Biochemist: The surface in question is a stretch of loops, with a few strand and helix residues, on a bacterial ASCH domain-containing protein. The design meant to cover it is an 81-residue minibinder.

The target is: MKAITVRQPWAWAIIFAGKDIENRNWPTLFRGNVAIHAAKGMTIKEYEEAAKLFLHYHRKKIPDLKVITRGAVIGFVDIVDCVTNSKSKWFGGAYGFVLKNPRSIEPIYCNGALGFWQLPPKIEKEVIRKASK

The starting binder is: QLTKKELMMLFEDIMMEIIQRFRRAAKRAMRAAGGGDDDDSFDDDFDDFLERVFFGIRAKLFKAAEKMDDDELERFIRELQ

Co-folded model of the target and the binder:
């Protein structure tokens, strides 16, 4: 199973808040099921700025920095398209990966990587096991 | 004979391998220099930088490759390998 690393709170938004576009400056031909890995790195300033944008543009509060999951696979989605234009309020980059069918899992802690990356076999087994419950 | 779609997917795989080789070497060099071990943000900031620079270049090359015919693209891919 492939994964993609997304900074918080945007990873949380994909799984729990209906964020249906992942913005990147690069296109992809990848389609299908992908794990959402919440990035480990975050500064307090960056998170607070994201919280303000989230409240202003999406009218929702995000989890507190102290409790939001980081450095872990937190769910998975289907990538169904890659677009350069969209009416989604979540679209704002050069390319948007169109996301459907978000599903949460109990967090599985691991390091992230660039782009679409392959889950290590041990982590993949845990993702599949938790998804089956 | 590979189709155009299969050639483009092969191109992306080769580009990603090149980027990952560079990433591994750079992180190895940084660890040897004793930097960044306890800063959770550093590794993700470095990966964000690599993504912005190298995936941006890859996107431009992808666009150029889309304009090639199958023979041109196959030769181009062979030169990357």
């Amino acid at each position: 199973m492939k994964a993609i690393t997304v900074r918080q709170p945007w990873a949380w938004a994909i799984i729990f808040a209906g964020k249906d576009i992942e913005n990147r400056n690069w296109p992809t031909l990848f389609r299908g099921n992908v794990a959402i890995h919440a990035a480990k790195g975050m500064t307090i300033k960056e998170y607070e700025e994201a919280a303000k944008l989230f409240l202003h543009y999406h009218r929702k509060k995000i989890p507190d920095l102290k409790v939001i999951t980081r450095g872990a696979v937190i769910g998975f989605v289907d990538i169904v398209d890659c677009v350069t234009n969209s009416k989604s309020k979540w679209f704002g980059g050069a390319y948007g990966f169109v996301l459907k069918n978000p599903r949460s899992i109990e967090p599985i802690y691991c390091n992230g990587a660039l782009g679409f990356w392959q889950l290590p076999p041990k982590i993949e087994k845990e993702v599949i096991r938790k998804a089956s419950k | 004979q590979l189709t155009k779609k299969e050639l483009m997917m092969l191109f992306e795989d080769i580009m990603m391998e090149i980027i990952q080789r560079f990433r591994r070497a750079a992180k190895r060099a940084m660890r040897a220099a004793g930097g960044g071990d306890d800063d959770d943000s550093f590794d993700d900031d470095f990966d964000d930088f690599l993504e912005r620079v190298f995936f941006g270049i890859r996107a431009k090359l992808f666009k150029a490759a889309e304009k090639m015919d199958d023979d041109e693209l196959e030769r181009f891919i062979r030169e990357l390998q």

Structural biologist: Every structure and outcome here is computed, with nothing measured in a lab. Each mutant is made from, and compared with, the best binder so far, which we call the reference.

Biochemist: How does predicted binding shift, if at all, with E51L in helix 2?

Structural biologist: It shifts downward. Leucine replaces an acid with a hydrophobic group, but neither binder has a reliable placement on the target, so contacts can't explain the loss.

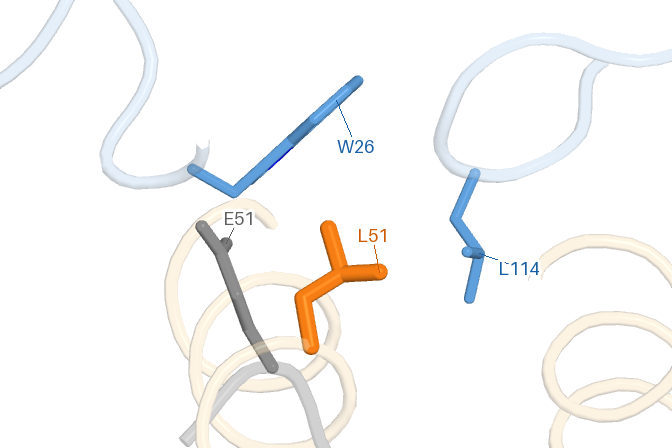
E51L near target W26 and L114, with the old binder laid onto the new pose, the old side chain gray, the new one orange and target residues blue. In every panel, a dashed line is a polar contact in that particular model; the text follows the consensus of the predictions, so the two can differ.

Biochemist: What is your estimate for I19V/D47I, in helices 1 and 2?

Structural biologist: It weakens binding, by this estimate. One side chain shrinks and another loses its charge. The pose stays uncertain, and neither mutation can be blamed individually.

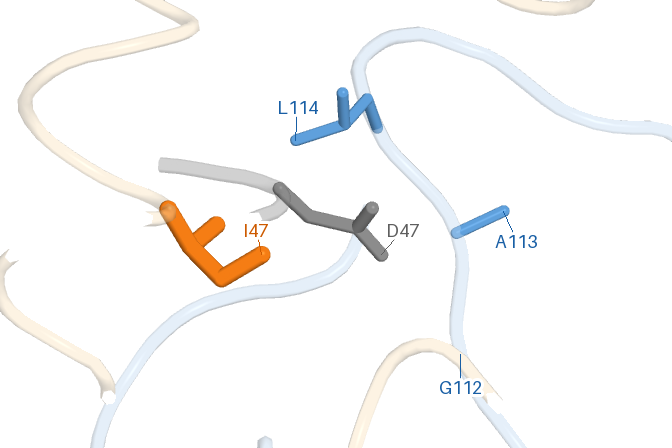
D47I with target G112, A113 and L114.

Biochemist: Does I19Y give better predicted affinity than the reference?

Structural biologist: No, poorer. Tyrosine is bulkier and more polar than isoleucine, but there is no dependable pose to show why that matters.

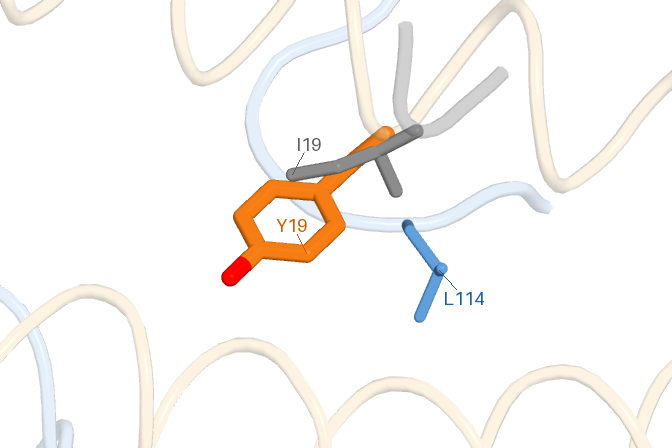
I19Y beside target L114.

Biochemist: How does modelled binding shift with D48Q, in helix 2?

Structural biologist: It doesn't shift appreciably. Neutralizing this acid leaves the placement unresolved, and the starting binder remains the reference.

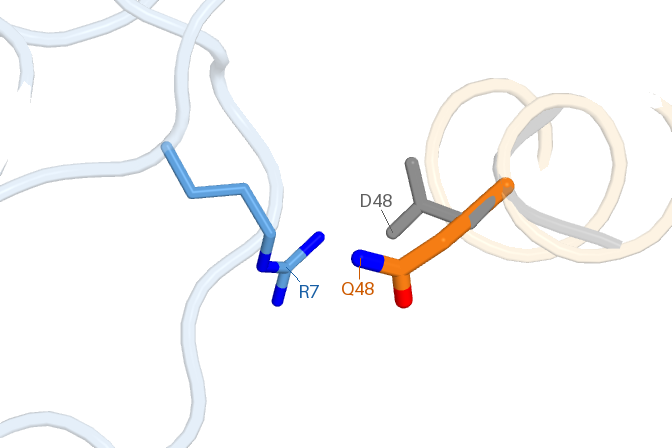
D48Q beside target R7.

Biochemist: Would you expect M16F/D47T to strengthen, weaken or preserve binding?

Structural biologist: Weaken it, by this estimate. Helix 1 gains a rigid ring and helix 2 loses an acid. With the pose still unsettled, the cause is unclear.

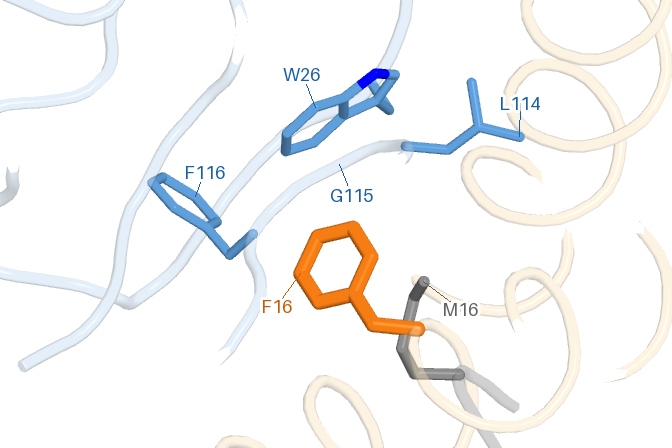
M16F with target W26, L114, G115 and F116.

Biochemist: Does R23E, in helix 1, give better predicted affinity?

Structural biologist: Yes, far better, and it becomes the reference. The binder now takes a well-defined pose, with E23 resting against target A113 and L114 and hydrogen bonding to the L114 backbone. Glutamate can accept a hydrogen bond from a backbone NH, so it plausibly suits this loop better than the longer, positive arginine.

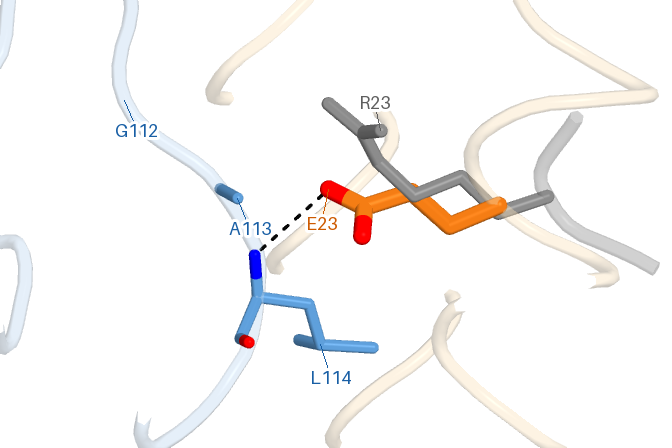
R23E with target G112, A113 and L114.

Biochemist: Which way, if any, does computed binding move with E12D, in helix 1?

Structural biologist: Upward, so E12D joins R23E in the reference. E12 touches target T28 and hydrogen bonds to it and to the L29 backbone, whereas the shorter D12 makes no lasting contact. Binder D47, L50 and F55 also lose their packing against target L114. These losses don't explain the gain.

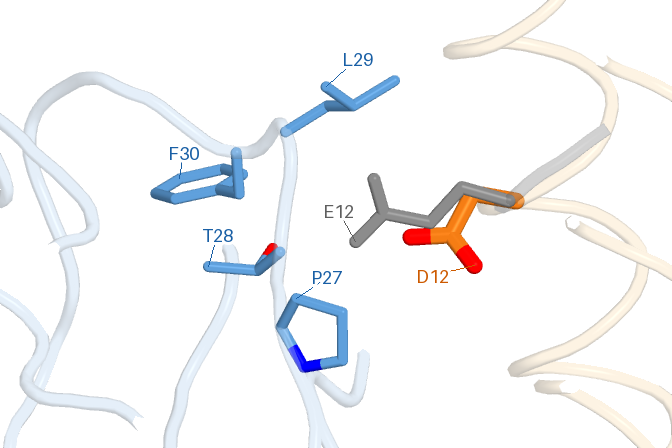
E12D with target P27, T28, L29 and F30.

Biochemist: What is your estimate for Q20N/F55S, in helices 1 and 2?

Structural biologist: It greatly weakens predicted binding. Q20 hydrogen bonds to the target backbone at L114 and F116. The shorter N20 keeps only the F116 bond, though it still meets target W117. F55 lies against target W26 and G115, while S55 only grazes N25 and W26. The pose shifts, and binder M16 leaves target W26 and G115 for K2. Lost ring packing probably contributes, but the two mutations aren't separated here.

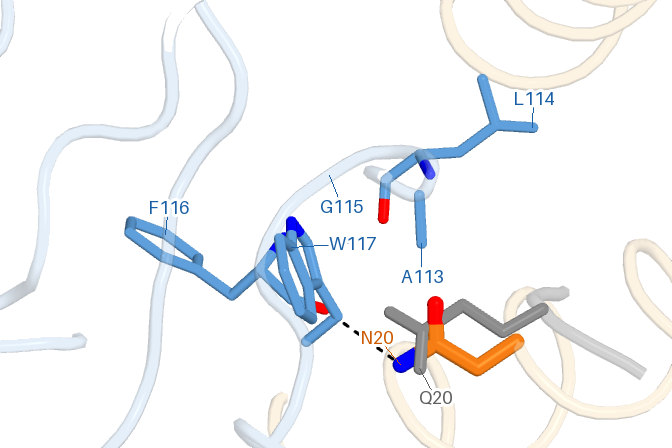
Q20N with target residues A113 through W117.

Biochemist: Does L73V, in helix 3, improve predicted affinity?

Structural biologist: No, it is poorer. Neither side chain steadily touches the target, and a new contact between binder L50 and target L114 doesn't explain the drop. Valine is less favorable in helices, so the binder's own fold may suffer.

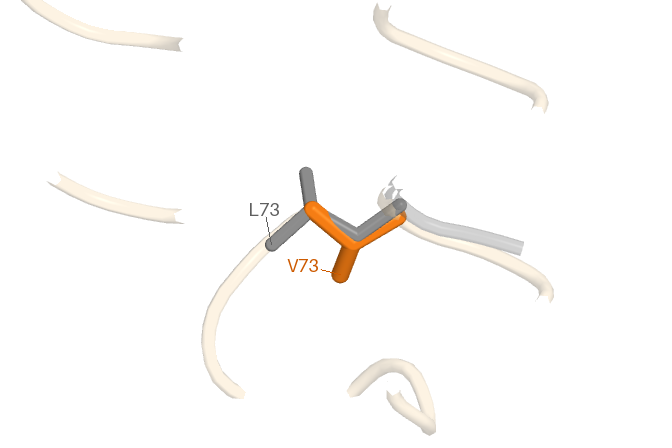
L73V, with no target residue close enough to be drawn.

Biochemist: How does modelled binding shift with I19Y on the present reference?

Structural biologist: Sharply downward. I19 sits against target L114, and with tyrosine the binder can no longer be placed reliably. I infer that this spot suits an aliphatic side chain of isoleucine's size better than a large, polar-tipped ring.

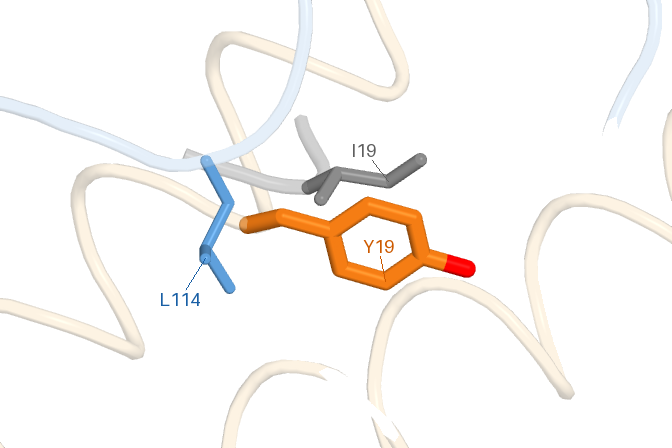
I19Y next to target L114.

Biochemist: Is F55D expected to strengthen, weaken or preserve binding?

Structural biologist: Weaken it greatly, by this estimate. The ring covering target W26 and G115 gives way to a small acid, and the pose becomes uncertain. Aspartate offers little nonpolar surface and is costly to bury, which likely matters here.

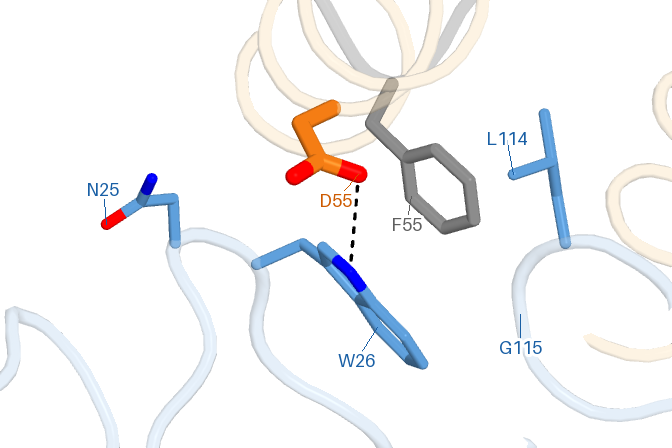
F55D with target N25, W26, L114 and G115.

Biochemist: Does M9I, in helix 1, give better computed affinity?

Structural biologist: No, about equal, so the reference keeps M9. Both side chains lean on target L29, which seems to accept either hydrophobic shape.

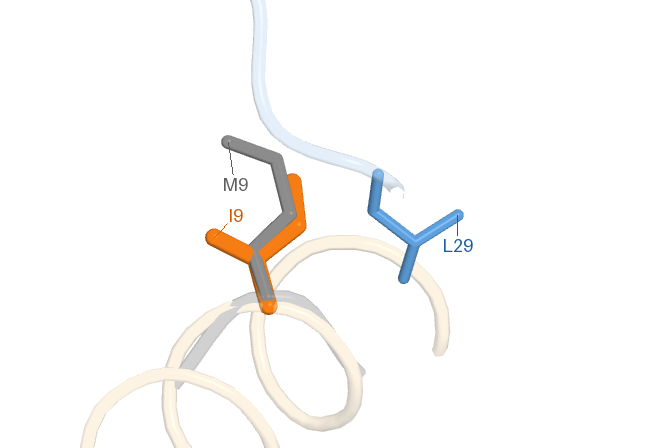
M9I beside target L29.

Biochemist: How does predicted binding shift with Q20N/F55D?

Structural biologist: Downward. N20 retains Q20's bonds to the target's L114 and F116 backbone and its contact with W117. D55 touches and hydrogen bonds to target W26 but lacks F55's contact with G115. The pose shifts, taking binder M16 off target W26 and G115, and binder I19 off target L114, while binder D12 gains bonds to target T28 and L29. That rearrangement may be why the loss is milder than with F55D alone.

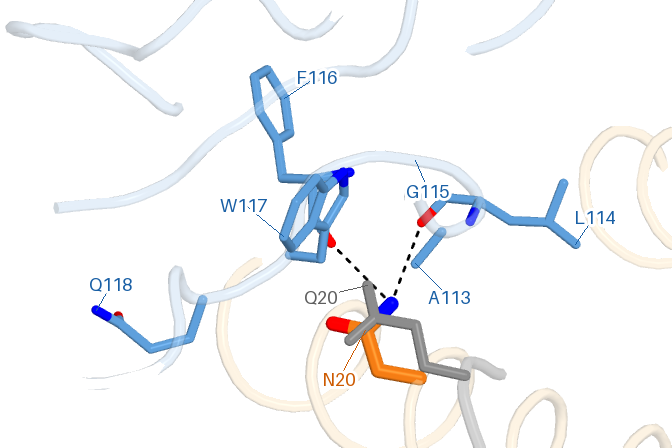
Q20N with target residues A113 through Q118.

Biochemist: What is your estimate for M30F/F55L, in helices 1 and 2?

Structural biologist: It weakens predicted binding. Position 30 has no stable target contact either way. L55 still meets target W26 but not G115, and binder E51 stops packing against that tryptophan. Binder D44 and F62 gain contacts with target M42 and P27, respectively. Leucine may cover this patch less well than a flat ring, though M30F could also be responsible.

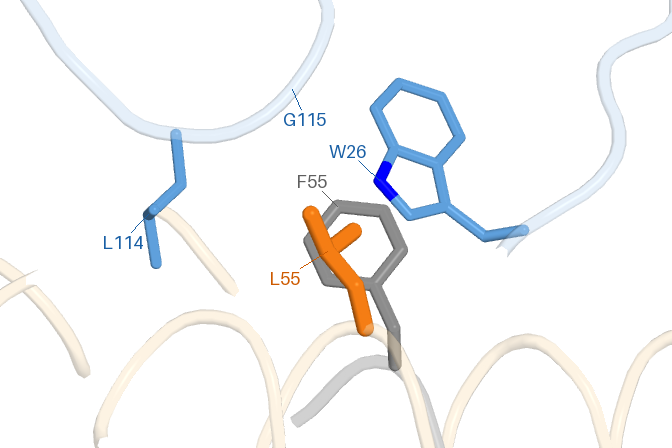
F55L with target W26, L114 and G115.

Biochemist: Does D12E/R58Y, in helices 1 and 2, give better predicted affinity than the reference?

Structural biologist: Yes, far better, and both mutations are carried forward. The restored E12 regains its hydrogen bonds to target T28 and the L29 backbone. R58 bonds to the backbone of target P27, whereas Y58 lies against target W26. Binder M8 also picks up target L29, and binder D44 meets target M42.

This mutant differs from the earlier R23E reference only by R58Y, so the tyrosine earns the credit for the advance over that design. A second aromatic ring against the tryptophan is the likely reason.

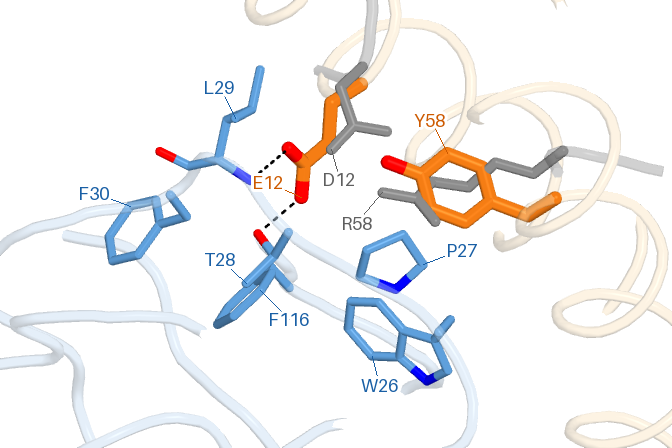
D12E/R58Y with target W26, P27, T28, L29, F30 and F116.

Biochemist: How does computed binding shift with F55W/Y58M?

Structural biologist: Steeply downward. F55 now touches target W26, L114 and G115, and W55 loses L114 from that set. M58 only brushes target W26 and P27, giving up the tyrosine's packing. Binder D44 also loses a hydrogen bond to target R7 and its packing against M42. Extra bulk at 55, the missing ring at 58, or both could be the cause.

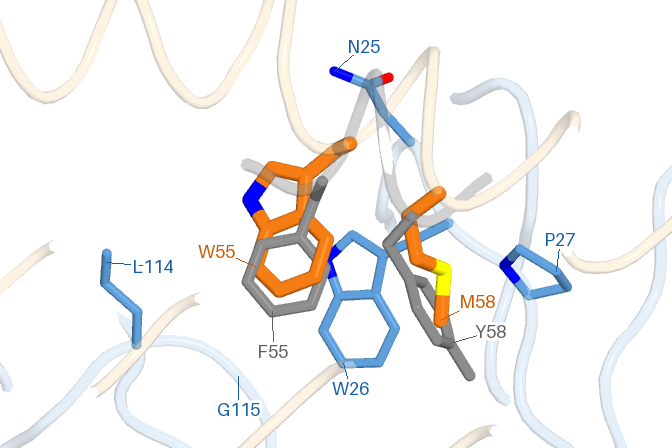
F55W/Y58M with target N25, W26, P27, L114 and G115.

Biochemist: Would you expect D48Q/D69T, in helix 2 and a loop, to strengthen, weaken or preserve binding?

Structural biologist: Preserve it, by this estimate, so the reference stands. D48 forms a salt bridge with target R7 but also sits near the negative target E46, and Q48 hardly reaches either. Losing an attraction and a repulsion together may cancel out. Position 69 makes no steady contact in either form, while binder E51 trades its hydrogen bond to target W26 for packing against L114.

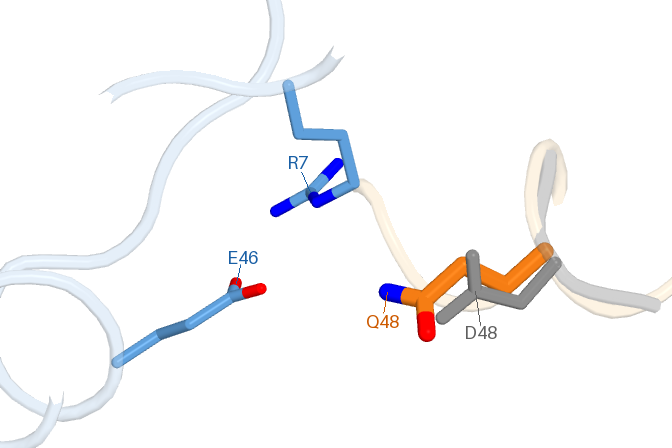
D48Q with target R7 and E46.

Biochemist: Which design comes out best overall?

Structural biologist: The starting binder with R23E/R58Y, position 12 having returned to glutamate. It is predicted to bind far better than the start, with a confidently modelled interface.

Its sequence is: QLTKKELMMLFEDIMMEIIQRFERAAKRAMRAAGGGDDDDSFDDDFDDFLERVFFGIYAKLFKAAEKMDDDELERFIRELQ

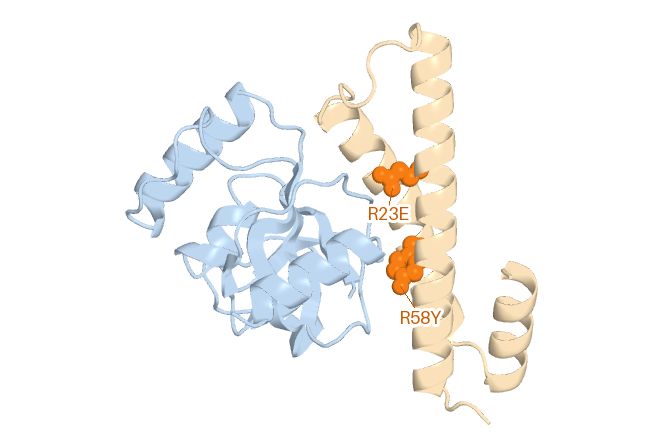
The whole final complex, with the target pale blue, the binder pale orange and side chains that differ from the start as orange spheres.

Biochemist: So what does this target want from a binder?

Structural biologist: The predictions favor nonpolar cover around target W26, L114 and G115. Binder F55 and Y58 supply aromatic rings, supported by M16, I19 and A59. They also favor polar side chains that reach the target's loop backbone, most clearly E23 at target L114. Binder Q20 bonds to the same loop, though it is never mutated alone.

Around that center, binder M8, M9 and F62 cover target L29, and isoleucine serves about equally at 9. Binder D13, D44 and E51 pair with target K2, R7 and R24, respectively. A contact need not be a benefit, however: E12's hydrogen bonds and D48's salt bridge appear dispensable in the backgrounds tried.

The predictions argue against arginine at 23 or 58, tyrosine at 19 and aspartate at 55. Every mutant replacing F55 fares worse, although most carry a second mutation. They also favor leucine over valine at 73, so positions away from the interface deserve care too.